# Swapping side chains on a minibinder for transmembrane protein 254

A lone glutamate sat among the leucines, isoleucines and valines of this site on Branchiostoma transmembrane protein 254. Facing it was a minibinder of 74 residues.

Target sequence: MAAPMAGGEPFFRRASPFWMSFITVGFTIFGFAVYAPQSVPWYMLGPVGTLTQHLIKNYPAQLYKGFWVAWGIHTVEAVIAAILTGVKNIGGVTRLKWIVQTQLFGLASLYMLILYKPKAKAS

Starting binder: NPEEEQEEEDLRKLEEAERLVSSALSFVTALAEAGAEETGDPSGADPVLLAARARLEFILRLIKEEIRERRAAQ

Predicted complex (target, then binder):
């Protein structure tokens, strides 16, 4: 087997399934609230639906702006992940995993990469 | 010395990340201020934009600390 550099191991940590699910559902709701609010029976979604209907009615411009700012923030975070993986000697497929996970899940992915301390400068 | 050259390059990349986050923070701050004027809300900007600003401030702080730590280790 090719020796991975043990000190610079391909470090990857999957964002928690809870956060991945929460963010996916949140962005799905967000997208429907902005682009297809009439397609969702909000009254069936409990407090989340009530809040979303309130936002659709009273803050539609902020919903639109917020949806795209959130994706823009995720893109900034993914570029930071690309830089940090380079700085922390994470390459190859593992680097791509970090960039994609961060694009989709933002800080839920990125914070782990920021806090990761590569193993020592052992020679 | 390749190890010293790599550390200098890593610092340069971290400083690039700092500049990127600072620029994004400025952009989000400008959006929040524009939204506050548009809504006329005396309490200020859109809560989503304020949360995004706080997130970028947190990330910026972590990047600055990493840079500071690496420079101190030199």
């Amino acid at each position: 087997m090719a020796a991975p550099m043990a000190g610079g191991e391909p470090f990857f940590r999957r964002a928690s399934p809870f956060w991945m699910s929460f963010i996916t559902v949140g962005f799905t709701i967000f997208g429907f609230a902005v682009y297809a609010p009439q397609s969702v029976p909000w009254y069936m979604l409990g407090p989340v639906g009530t809040l979303t209907q309130h936002l659709i009615k009273n803050y539609p411009a902020q919903l639109y702006k917020g949806f795209w700012v959130a994706w823009g923030i995720h893109t900034v975070e993914a570029v930071i992940a690309a830089i940090l993986t380079g700085v922390k000697n994470i390459g190859g497929v593992t680097r791509l995993k970090w960039i994609v996970q961060t694009q989709l899940f933002g800080l839920a992915s990125l914070y782990m990469l920021i806090l990761y301390k590569p193993k020592a400068k052992a020679s | 010395n390749p190890e010293e050259e790599q550390e200098e390059e890593d610092l340069r990349k971290l400083e690039e990340a700092e500049r990127l986050v600072s620029s994004a923070l400025s952009f989000v701050t400008a959006l929040a201020e524009a939204g506050a004027e548009e809504t006329g809300d005396p309490s200020g900007a859109d809560p989503v934009l304020l949360a995004a600003r706080a997130r970028l401030e947190f990330i910026l702080r972590l990047i600055k600390e990493e840079i500071r730590e690496r420079r101190a280790a030199q």

Binder helix 1 lay against target V79, I80 and V87. Helix 2 ran past target V69, I73, that glutamate (E77), L107 and I114, and formed a salt bridge with K117. All structures and all gains or losses in binding were computed, and none was checked by measurement. Each design was compared with the parent sequence, meaning the best one so far.

## A24->K/I59->M

With A24->K/I59->M, predicted affinity held about level. Binder position 24 grazed target V76 as either alanine or lysine. On helix 2, methionine kept the isoleucine's contact with target E77 but lost L107. The pair was not kept.

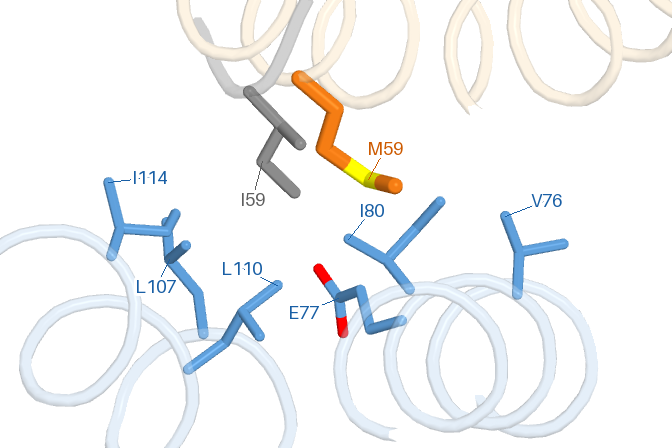
I59->M near target E77 and L107, with the old side chain gray, the new one orange and target residues blue. Throughout, dashed lines are the polar contacts of just the one model drawn; the description keeps to bonds found in a majority of the models.

## L56->I

Predicted affinity fell with L56->I. The leucine on helix 2 had rested against target I73, whereas the variant could not be placed reliably. Isoleucine is just as greasy but branches closer to the backbone, so shape may have mattered here.

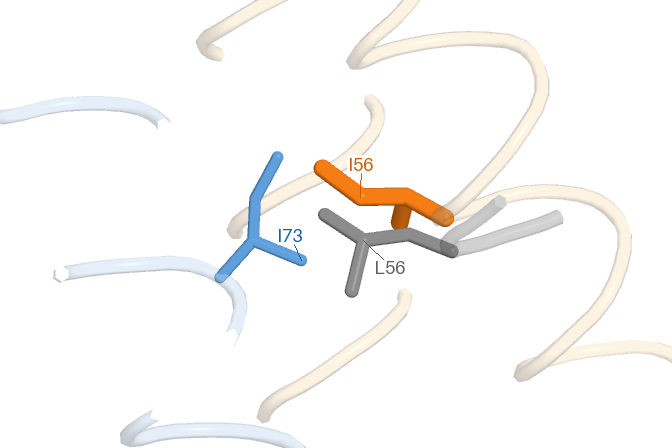
L56->I beside target I73.

## L49->V

L49->V left predicted affinity essentially unchanged. Binder L49 had packed against target V69, and the shorter valine only brushed K65. That contact seemed dispensable, but with nothing gained, leucine stayed.

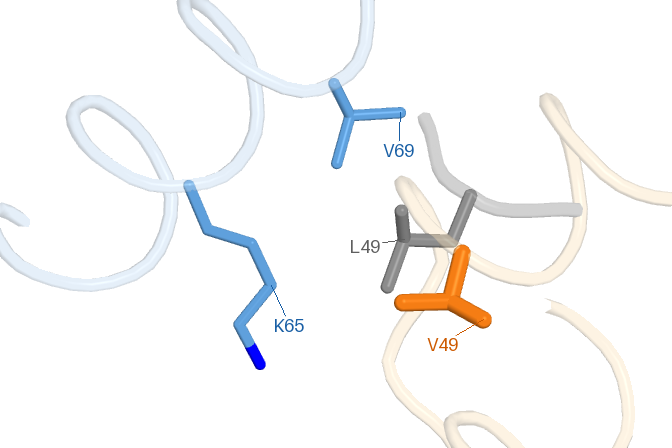
L49->V with target K65 and V69.

## A17->R

A17->R was far inferior by the score. The alanine on helix 1 had lightly touched target I83, and arginine left no dependable model of the complex. A long, charged side chain probably fitted poorly against this nonpolar surface.

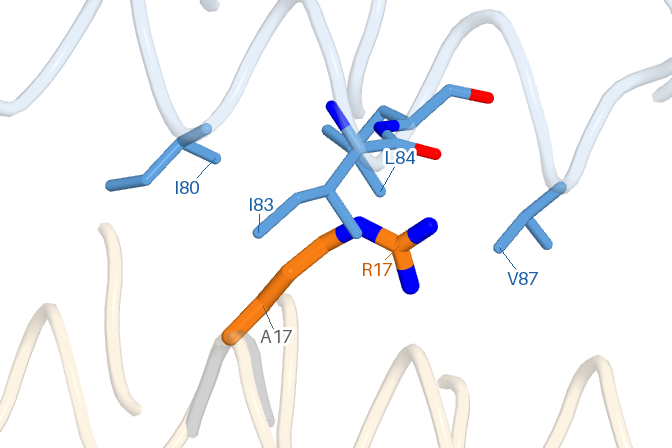
A17->R, overlaid on the earlier design's pose, with target I80, I83, L84 and V87.

## R55->D

Predicted affinity rose sharply with R55->D. The arginine on helix 2 had formed a salt bridge with target E77 and packed against L107. Aspartate kept the L107 contact but put a negative charge near E77, which would normally be unfavorable.

Elsewhere, binder L20 gained a contact with target I80. The shorter side chain may have let the helices settle better, though the contacts do not fully explain the gain. This design became the parent sequence.

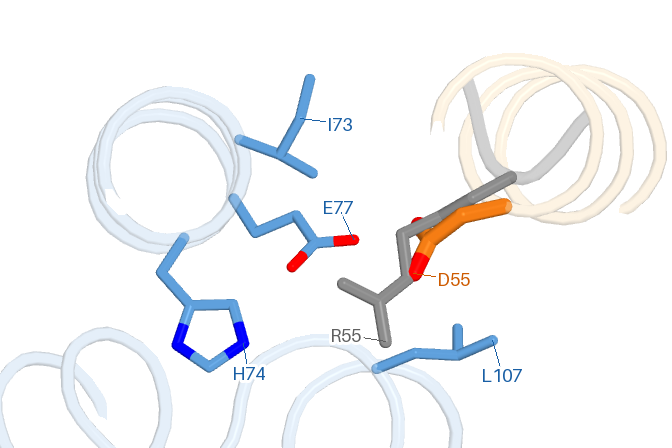
R55->D among target I73, H74, E77 and L107.

## R70->L

After R70->L, predicted affinity decreased steeply. The arginine, late in helix 2, had only skimmed target V87, and leucine made no lasting contact. So small a change at the interface does not account for so large a loss.

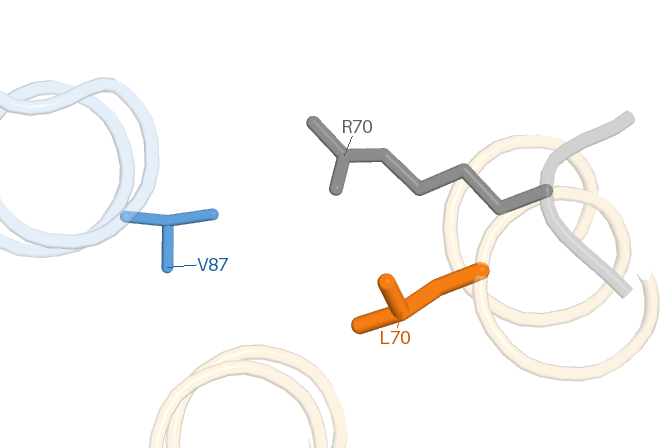
R70->L near target V87.

## D55->H

D55->H proved much inferior by the score. Histidine removed the negative charge beside target E77, but the complex was no longer modelled with confidence. Its ring may have suited the space by L107 less well than the compact aspartate.

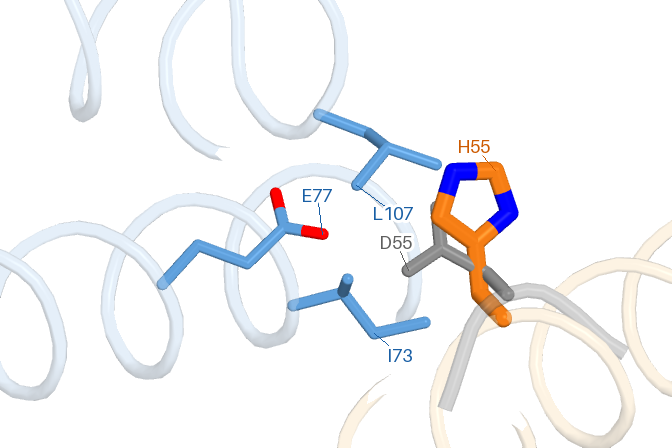
D55->H with target I73, E77 and L107.

## E3->R/E66->W

Predicted affinity fell a long way with E3->R/E66->W. Binder E3 had made glancing contact with target A122, while E66 had formed a salt bridge with K117. The variant had no reliable placement. Losing the charge pair is a plausible cause, but neither swap was tested alone.

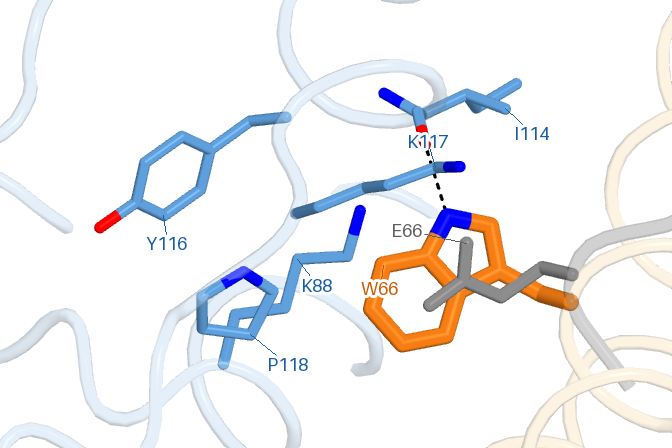
E66->W near target K88, I114 and K117.

## A24->R

A24->R decreased predicted affinity. Both alanine and arginine at this helix 1 position packed against target V76, so the contacts offer little explanation. Lysine had been tolerated here in an earlier pair, which argues against a simple ban on long or positive side chains.

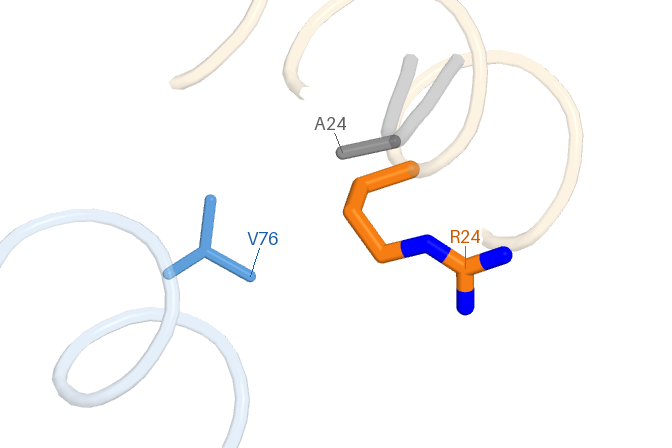
A24->R beside target V76.

## D55->Y/L62->S

The D55->Y/L62->S design was far inferior by the score. Binder D55 had touched target L107 and L62 had covered I114, but the variant's position was uncertain. Tyrosine added a ring where histidine had fared badly, and serine removed a hydrophobic side chain. Either could have been responsible.

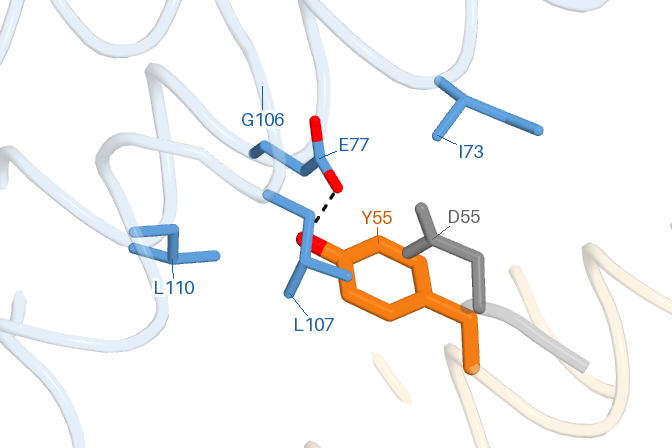
D55->Y with target E77, L107 and L110.

## D55->P

With D55->P, predicted affinity fell. Proline only grazed target E77 and L107. Binder D46 gained target Q62 and I59 gained I114, but L14 lost V87 and A52 lost I73. Proline lacks the backbone NH that a helix uses for hydrogen bonding, so a distorted helix 2 might explain these scattered shifts.

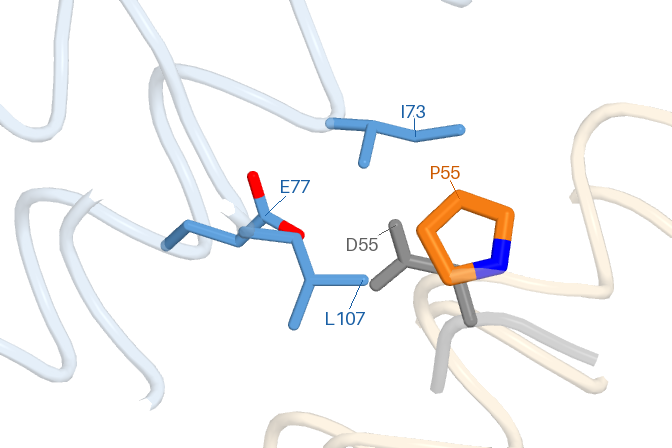
D55->P near target I73, E77 and L107.

## K13->V

K13->V brought a large decrease in predicted affinity. The lysine on helix 1 had leaned on target V87, presumably through its hydrocarbon stem, and valine gave no trustworthy complex. Although more hydrophobic, valine is shorter and less comfortable in a helix, and either trait may have counted against it.

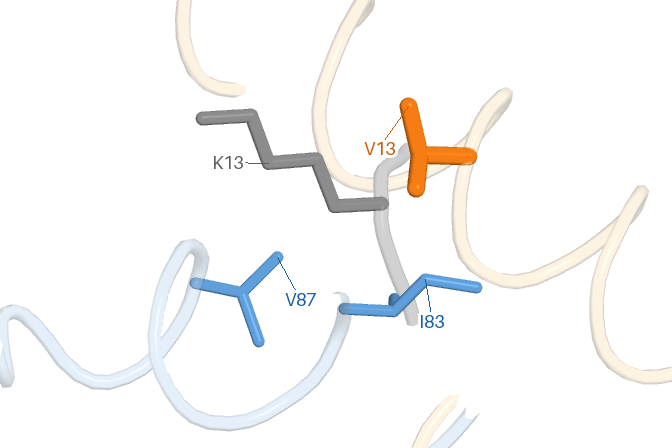
K13->V with target I83 and V87.

## D10->N/E37->A

Predicted affinity increased with D10->N/E37->A. Asparagine kept binder position 10 against target V87 but gave up the aspartate's salt bridge with K121. Position 37, also on helix 1, had no consistent target contact before or after. A neutral residue may have sat more easily beside V87, but the two effects could not be separated. Both swaps joined the parent sequence.

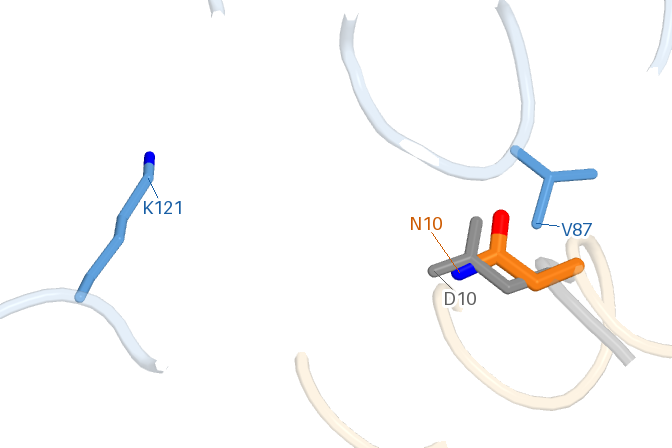
D10->N with target V87 and K121.

## V21->A

V21->A was superior by the score. The valine on helix 1 had packed against target I80, which alanine touched only lightly, while binder I63 on helix 2 gained a contact with I80. Trimming one side chain perhaps made room for the other, and alanine also favors helices. The swap was carried forward.

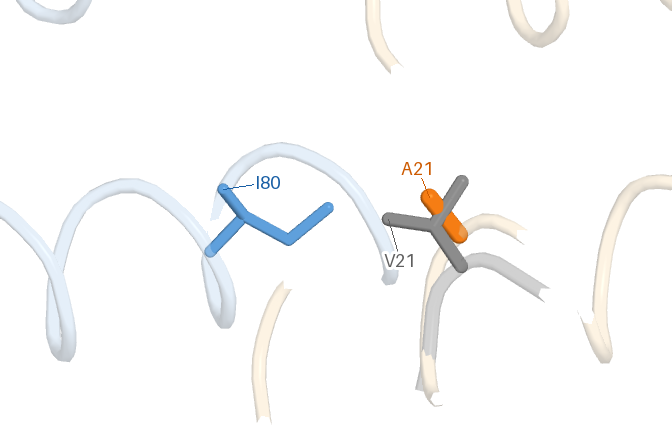
V21->A beside target I80.

## L56->A/I59->K

Predicted affinity fell heavily with L56->A/I59->K. Binder L56 had covered target I73, and I59 had nestled among L107, L110 and I114. The variant could not be positioned with confidence. Shrinking one hydrophobic side chain and charging the other probably undermined the middle of helix 2's interface, though their shares are unknown.

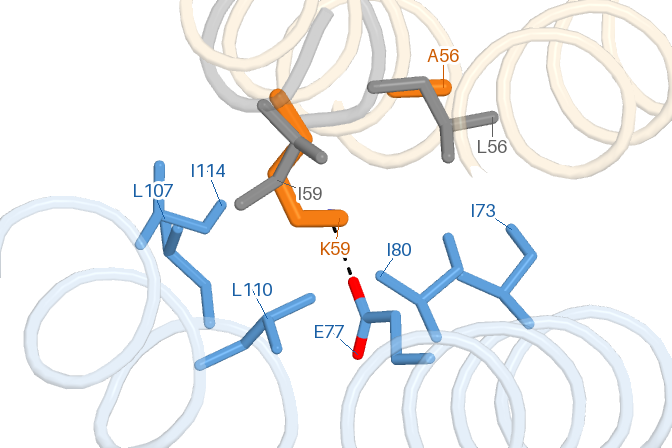
L56->A/I59->K with target I73, L107, L110 and I114.

## V48->N/I63->M

V48->N/I63->M was inferior by the score. At binder position 48, asparagine retained target F30 but lost G66. At 63, methionine left target I80 for L84 and I114. The added polarity or the lost I80 contact could each have contributed.

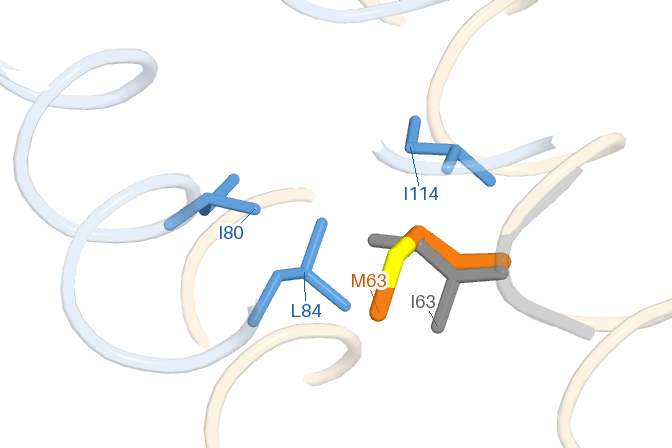
I63->M among target I80, L84 and I114.

## The resulting binder

The best design carried D10->N/V21->A/E37->A/R55->D. It was far superior to the start by the score, and its interface was modelled with confidence.

Final binder: NPEEEQEEENLRKLEEAERLASSALSFVTALAEAGAAETGDPSGADPVLLAARADLEFILRLIKEEIRERRAAQ

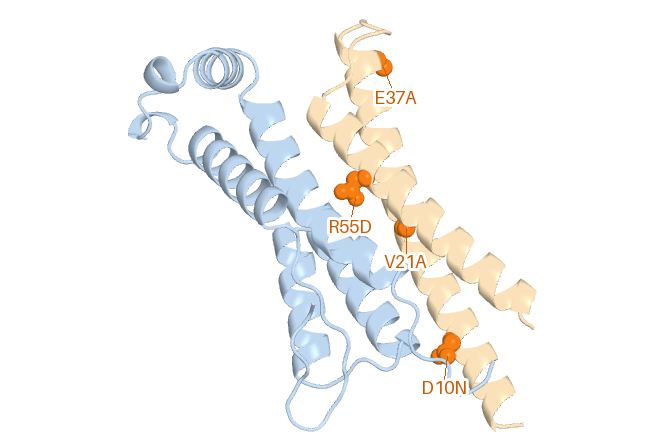
The final complex, with the target pale blue, the binder pale orange and side chains that differ from the start as orange spheres.

## What this target wants

The predictions favored a mostly hydrophobic interface with carefully sized side chains. On binder helix 2, A52 and L56 met target I73, while F58, I59 and L62 covered the L107, L110 and I114 patch. V48 lay against target F30 and G66, and I63 against I80. Leucine was preferred to isoleucine at 56, whereas L49 tolerated shortening.

On helix 1, the models favored alanine at 17 and 21, near target I80 and I83, with L20 spanning V76, V79 and I80 and A24 touching V76. Binder N10, K13 and L14 surrounded target V87.

Charge pairing was less dependable. Binder E66 and E69 paired with target K117, yet aspartate was the best residue tried at 55, despite neighboring E77. The predictions argued against histidine or proline at 55, arginine at 17 or 24, and replacing K13 with valine or R70 with leucine.